Target, the phosphocarrier protein HPr from Gammaproteobacteria: MPEQNIEIINRLGLHARAAAKFSTTASQFSCKISVICHGKVVNGKSIMGLMMLAAARGTEIRIATEGADENEAMTALRELIENRFGEPE

Starting nanobody, numbered sequentially along the chain: EVQLLESGGGLVQPGGSLRLSCAASGRISGFDEMAWFRQAPGKERELVSEILPGGGTNYADSVKGRFTISRDNSKNTLYLQMNSLKPEDTAVYYCNAVRQGRGDVYQYWGQGTLVTVSS

Structure prediction before any mutation:
Amino acid sequence: MPEQNIEIINRLGLHARAAAKFSTTASQFSCKISVICHGKVVNGKSIMGLMMLAAARGTEIRIATEGADENEAMTALRELIENRFGEPE
Amino acid sequence: EVQLLESGGGLVQPGGSLRLSCAASGRISGFDEMAWFRQAPGKERELVSEILPGGGTNYADSVKGRFTISRDNSKNTLYLQMNSLKPEDTAVYYCNAVRQGRGDVYQYWGQGTLVTVSS
Repeated sequence: MPEQNIEIINRLGLHARAAAKFSTTASQFSCKISVICHGKVVNGKSIMGLMMLAAARGTEIRIATEGADENEAMTALRELIENRFGEPE
Repeated sequence: EVQLLESGGGLVQPGGSLRLSCAASGRISGFDEMAWFRQAPGKERELVSEILPGGGTNYADSVKGRFTISRDNSKNTLYLQMNSLKPEDTAVYYCNAVRQGRGDVYQYWGQGTLVTVSS
């Protein structure tokens, strides 16, 4: 069950469109995906849950994946965040 | 303009049941995600249950096995069947919906319906 701490680096943070891209990416995988931030745990496939974390640029989130495709899911989500959710800044 | 209206709240004894409904109105063909949240006096609003974009469901640990979320897409209506109610379930229950369109995300909240579980 991989767990990684990953810093939010895009300017607007985990805002509505970024949360939607996170959810879409996470939904490609069958494993359980949890996102932990500020003492809250949300389902990584839930757009509303992700938005409620209020993770701004510079915030560290913890991602946990558990299931058959857990490693592939972690890699995909880390790459999405590192690519600033596809945002120019 | 989309509006969400909850109904079905009330006073019930411990062990009882209630069924909440959330009716959506306005010019909209559906939602990508719907959820029930609740807020007890003096506490933060918390997720109770949700239906994810892919149709899967999720429940808070405190309600698993007792509450059942469902939706009727033909009526744009969300339901929460609450069984085996406990005093700690006392809260205002809020309907929440999310829709994606044209690269944007739209979020909607209802006004809430009060559930009181008390002897």

Every complex here was modelled and every binding outcome predicted, with nothing measured.

## Mutant 1

The binder received Asn96→Phe and Gly103→Ala, both in CDR3. Asn96 had rested against the target's Met48, and Gly103 had grazed its Arg17. According to the prediction, the edits made the binder worse at holding HPr than its parent, the starting design.

Phe96 still met Met48, but the binder's Val98 and Gln107 lost it, and Asp104 lost its salt bridge to Arg17. The ring may have crowded its neighbours.

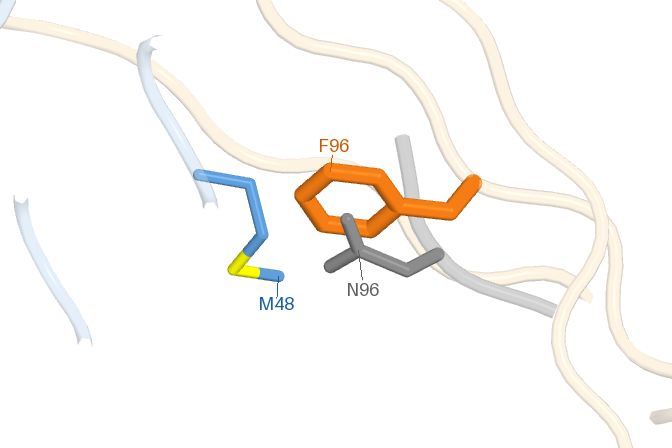
Asn96→Phe beside Met48, with the old side chain gray, the new one orange and the target blue. Throughout, dashed lines are the polar contacts of just the one model drawn; the description keeps to bonds found in a majority of the models.

## Mutant 2

Asp104→Glu lengthened the acid paired with the target's Arg17, and Val105→Ala trimmed the side chain against its Ala16. The computed outcome was a less stable complex.

Both contacts survived, and the binder's Gln107 reached the target's Met51. Alanine may have covered Ala16 less fully, though neither edit was tested alone.

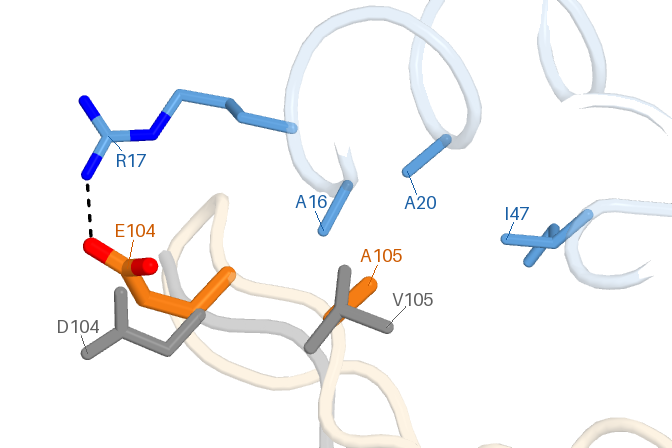
Val105→Ala and Asp104→Glu near the target's Ala16, Arg17, Ala20 and Ile47.

## Mutant 3

This mutant combined Glu50→Phe in CDR2 with Val98→Leu and Asp104→Asn. Glu50 had hydrogen-bonded to the target's Ser46, Val98 had lain against Ile47 and Met48, and Asp104 had paired with Arg17. The edits appeared severely detrimental to predicted binding.

No reliable pose emerged, leaving the cause uncertain. Phenylalanine, however, could not have kept the hydrogen bond.

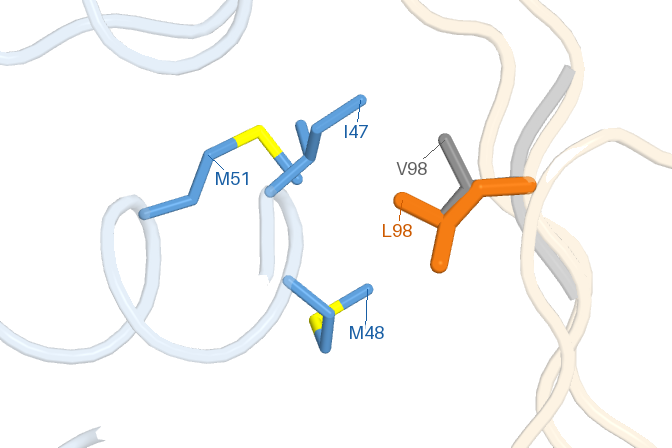
Val98→Leu laid onto the parent's pose, near the target's Ile47, Met48 and Met51.

## Mutant 4

The edits were Glu33→Gln in CDR1 and Gln107→Ile. Glu33 had hydrogen-bonded to the target's Ser46 and Ile47 backbone, and Gln107 had touched Met48. Per the model, binding moved sharply upward, and this mutant became the parent.

Gln33 kept both hydrogen bonds without a charge, while Ile107 covered Met48 and Met51, a nonpolar surface suited to a branched hydrocarbon. Either edit could have supplied the gain, which came despite Asp104 losing its bridge to the target's Arg17.

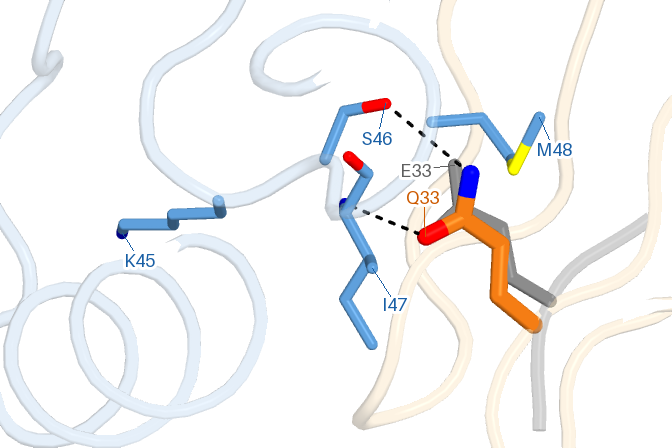
Glu33→Gln beside the target's Lys45, Ser46, Ile47 and Met48.

## Mutant 5

Asn58→Asp, in CDR2, accompanied Asp104→Glu. The old residues had only brushed the target's Asn43 and Arg17, respectively. The pair improved predicted affinity, and both edits were carried forward.

Asp58 hydrogen-bonded to Asn43, and Glu104 restored the salt bridge. Two marginal contacts had become defined polar ones, which plausibly explained the gain.

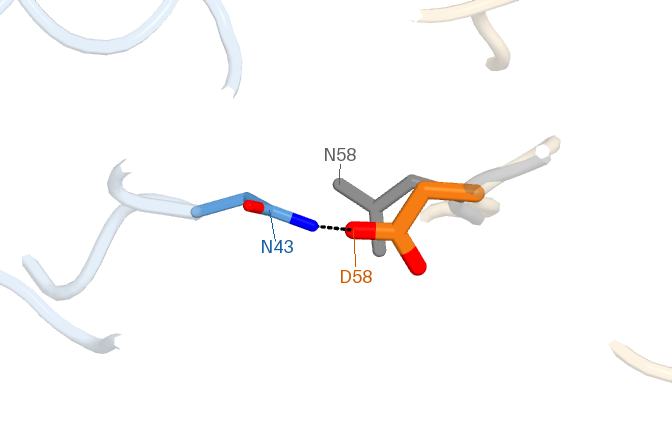
Asn58→Asp beside the target's Asn43.

## Mutant 6

The edits were Pro53→Gly, Gln100→Leu and Glu104→Asp. Pro53 had skimmed the target's Ser23, Ser27, Lys45 and Ile47, Gln100 had leaned on Ala20, and Glu104 had paired with Arg17. The prediction made this mutant better at holding HPr, so it became the parent.

Leu100 settled on Ile47, Asp104 kept the bridge, and Gly53 made no lasting contact. The binder's Gln33 exchanged its bond to Ser46 for bonds to Ser23 and the Lys45 backbone, and also pressed against Ile47. Nonpolar packing may have helped, as may the room left by removing proline.

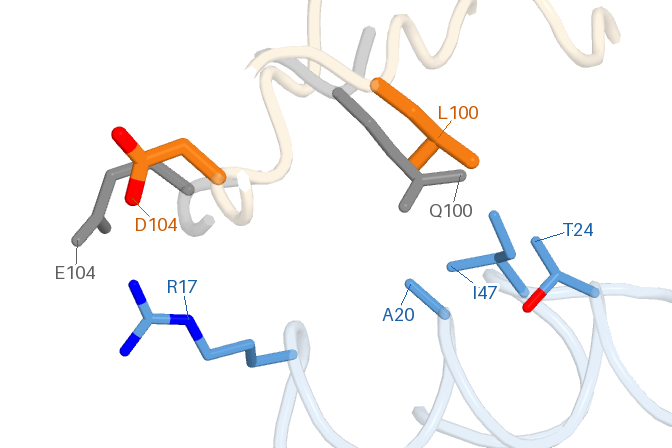
Gln100→Leu and Glu104→Asp near the target's Arg17, Ala20, Thr24 and Ile47.

## Mutant 7

Glu50→Phe came with Gly103→Ile. Glu50 had hydrogen-bonded to the target's Ser46, and the Gly103 backbone to Arg17. The modelled outcome was a greatly destabilized complex.

Ile103 kept the backbone bond, although Asp104 lost its bridge. Phe50 lay against the target's Asn43, Lys45 and Ser46, while the binder's Leu52 lost the latter two. A ring was probably a poor substitute for a hydrogen bond on this polar surface.

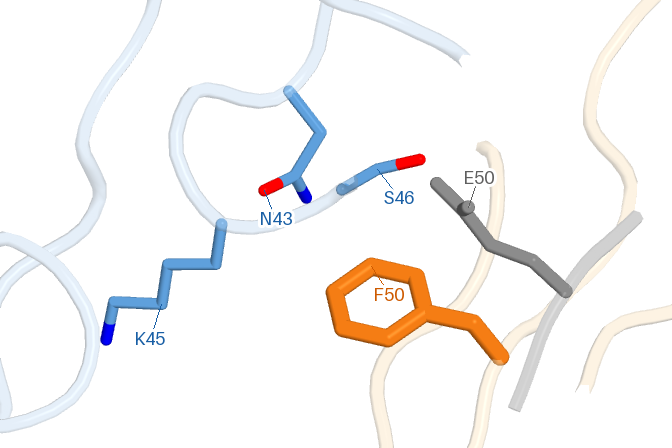
Glu50→Phe beside the target's Asn43, Lys45 and Ser46.

## Mutant 8

This mutant carried Gln33→Lys, Leu52→Gly and Ile107→Pro. Gln33 had bonded to the target's Ser23 and the Lys45 and Ile47 backbone, Leu52 had covered Lys45 and Ser46, and Ile107 had covered Met48 and Met51. In the model, the edits appeared highly detrimental to binding.

The binder found no convincing placement. With three contact sites altered together, no single edit could be blamed.

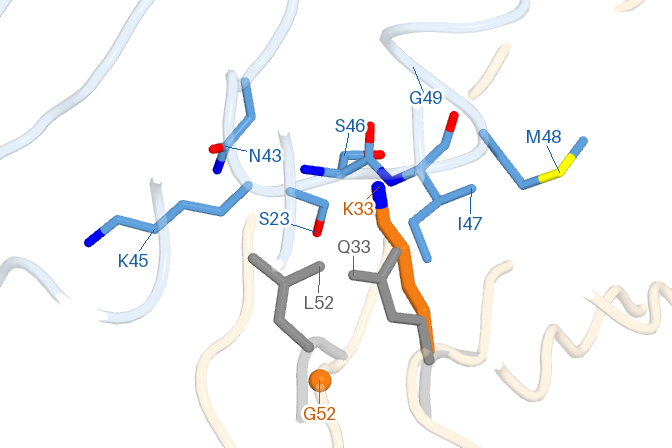
Gln33→Lys and Leu52→Gly laid onto the parent's pose, near the target's Ser23, Lys45, Ser46 and Ile47.

## Mutant 9

The edits were Leu52→Ile, Leu100→Arg and Asp104→Gly. The leucines had touched the target's Lys45 and Ser46, and its Ile47, respectively, while Asp104 had paired with Arg17. Per the model, binding fell far below the parent's.

Ile52 kept its contacts, and Gly104 had no steady partner. Arg100 left Ile47 to hydrogen-bond with Ser23, Thr24 and the Ala20 backbone. Those bonds may not have repaid the lost nonpolar contact and salt bridge.

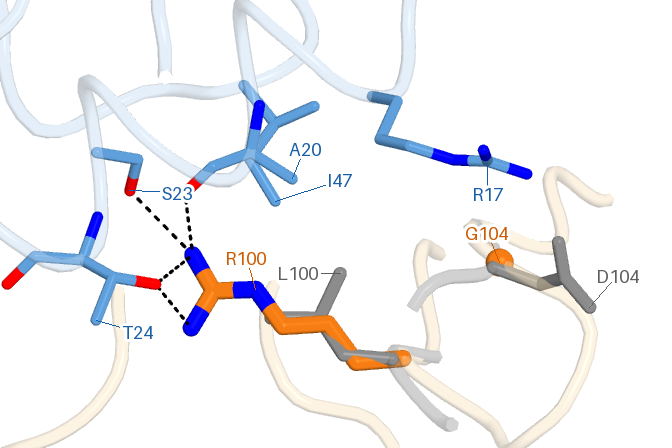
Leu100→Arg and Asp104→Gly near the target's Arg17, Ala20, Ser23, Thr24 and Ile47.

## Mutant 10

Gln33→Ser shortened the residue bonded to the target's Ser23 and the Lys45 and Ile47 backbone, while Asn96→Tyr enlarged one that just reached Met48. Together they greatly weakened predicted affinity.

Ser33 touched Ile47 without hydrogen bonds, and Tyr96 met Met48. The pose shifted, and the binder's Leu52 and Val98 lost contacts. Serine was probably too short, and a ring at 96 may again have been too bulky.

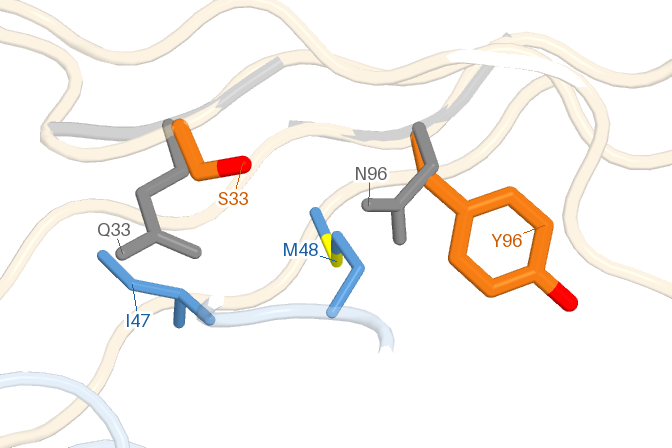
Gln33→Ser and Asn96→Tyr near the target's Ile47 and Met48, with the parent laid onto the new pose.

## Mutant 11

Phe31→Ile in CDR1 and Thr57→Leu in CDR2 replaced residues with no steady hold on HPr. According to the prediction, the mutant held the target about as well as the parent, which was retained.

Neither new residue engaged the target, which probably explained the tolerance.

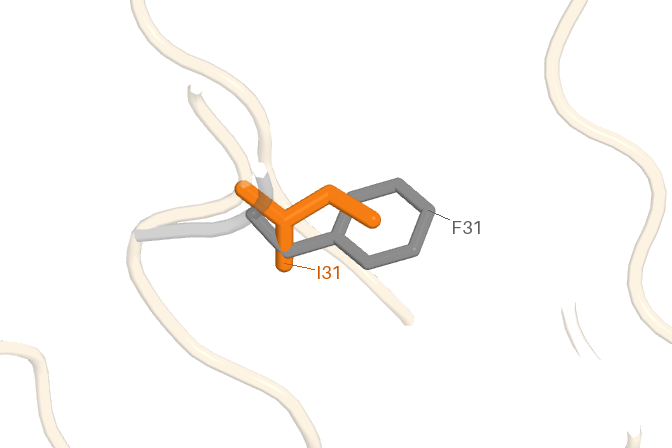
Phe31→Ile, with no target residue near enough to draw.

## Mutant 12

The edits were Asp58→Met, Leu100→Lys and Ile107→Tyr. Asp58 had bonded to the target's Asn43, Leu100 had touched Ile47, and Ile107 had touched Met48 and Met51. The predicted outcome was a much less stable complex.

Met58 touched Asn43 without bonding, Lys100 kept Ile47 and bonded to Thr24, and Tyr107 kept both methionines. The binder's Glu44 even gained a salt bridge to the target's Lys40. The contacts did not readily explain so large a drop.

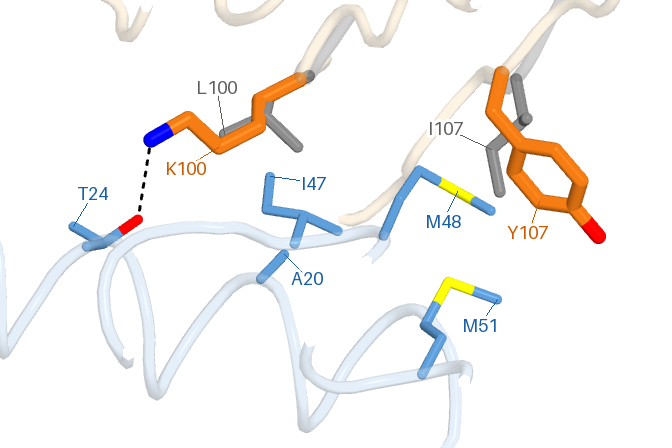
Leu100→Lys and Ile107→Tyr near the target's Thr24, Ile47, Met48 and Met51.

## Mutant 13

This mutant combined Gln33→Lys, Asp58→Asn and Gly103→Asp. Gln33 had bonded to the target's Ser23, Lys45 and Ile47, Asp58 to Asn43, and the Gly103 backbone to Arg17. The set appeared detrimental to computed binding.

The binder docked differently. Lys33 and Asn58 both bonded to the target's Ser27 and Lys45, while Asp103 scarcely reached Arg17. Gln33 and Asp58 may have helped fix the parent's orientation.

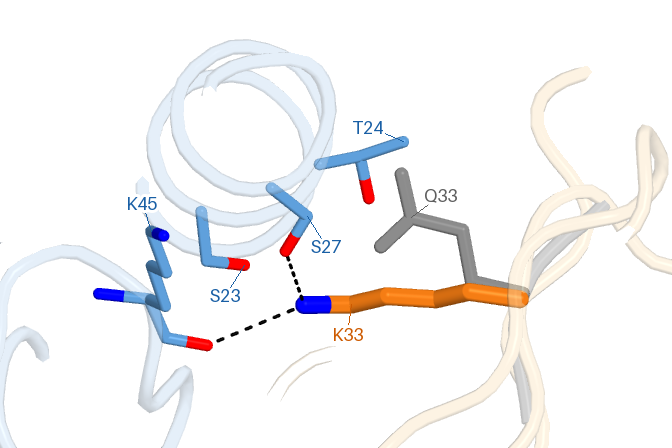
Gln33→Lys near the target's Ser23, Thr24, Ser27 and Lys45, with the parent laid onto the new pose.

## Mutant 14

Thr57→Leu changed a residue with no regular partner, and Gly103→Asp one whose backbone had bonded to the target's Arg17. Per the model, binding moved neither clearly up nor down, and the parent stayed.

Leu57 remained uninvolved, Asp103 only grazed Arg17, and Asp104 lost its bridge. As in mutant 4, the grip on Arg17 seemed dispensable.

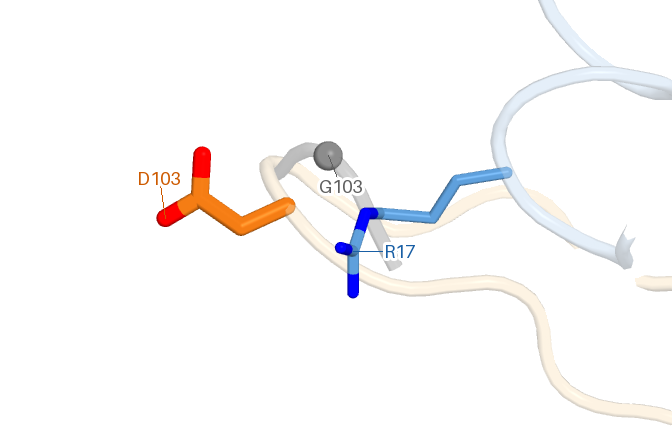
Gly103→Asp beside the target's Arg17.

## Mutant 15

Leu52→Asn and Ile107→Thr put polar residues where the binder had covered the target's Lys45 and Ser46, and its Met48 and Met51. Predicted affinity weakened greatly.

Asn52 had no stable contact, and Thr107 kept only Met48. Lost nonpolar packing at one or both sites was the likely cause.

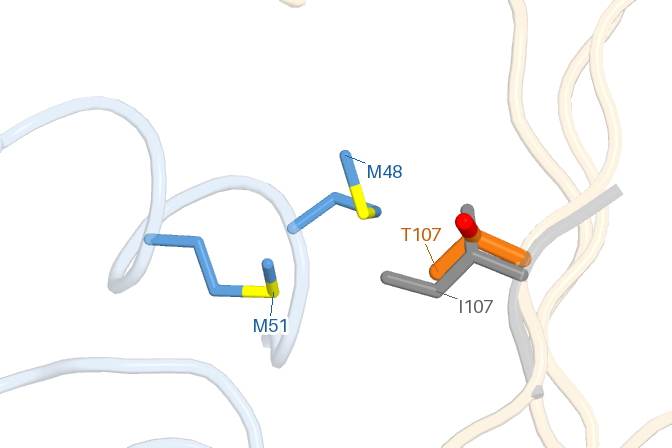
Ile107→Thr beside the target's Met48 and Met51.

## Mutant 16

The edits were Glu50→Arg and Leu52→Trp. Glu50 had bonded to the target's Ser46, and Leu52 had lain against Lys45 and Ser46. The prediction made the binder far worse at holding HPr.

No dependable pose was found. Two large side chains may have overfilled the site, with arginine also bringing positive charge near Lys45.

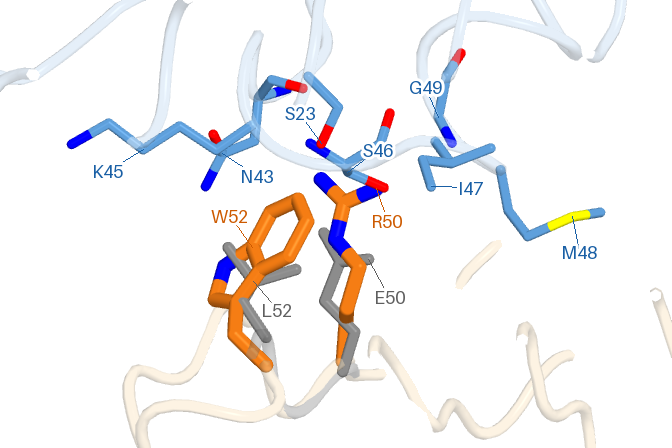
Glu50→Arg and Leu52→Trp laid onto the parent's pose, near the target's Asn43, Lys45 and Ser46.

## What the predictions favored

Mutant 6 was the best design, with a confidently modelled interface and far stronger predicted binding than the start. It carried Glu33→Gln, Pro53→Gly, Asn58→Asp, Gln100→Leu and Gln107→Ile.

Final sequence: EVQLLESGGGLVQPGGSLRLSCAASGRISGFDQMAWFRQAPGKERELVSEILGGGGTDYADSVKGRFTISRDNSKNTLYLQMNSLKPEDTAVYYCNAVRLGRGDVYIYWGQGTLVTVSS

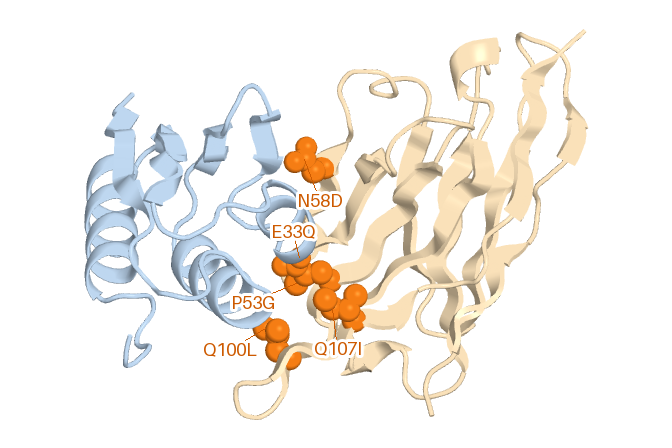
The final complex, with HPr pale blue, the binder pale orange and side chains differing from the start as orange spheres.

The predictions favored nonpolar cover for the target's helical Ile47, Met48, Met51 and Met52. The binder supplied it through the aliphatic Val98, Leu100 and Ile107 and the framework aromatics Phe37 and Trp109, while Val105 covered the target's Ala16.

Beside that patch, they favored well-placed polar groups: Gln33 for the target's Ser23 and nearby backbone, Glu50 for Ser46, and Asp58 for Asn43, with Leu52 against Lys45 and Ser46. Either acid at binder position 104 could pair with Arg17, but that bridge seemed optional, and positions 31 and 57 tolerated the changes tried.

Because edits always came in groups, the cautions were inferences. The predictions disfavored mutants with rings at 96, positive charge at 33 or 100, serine at 33, or any tested replacement of Glu50, Leu52 or Ile107.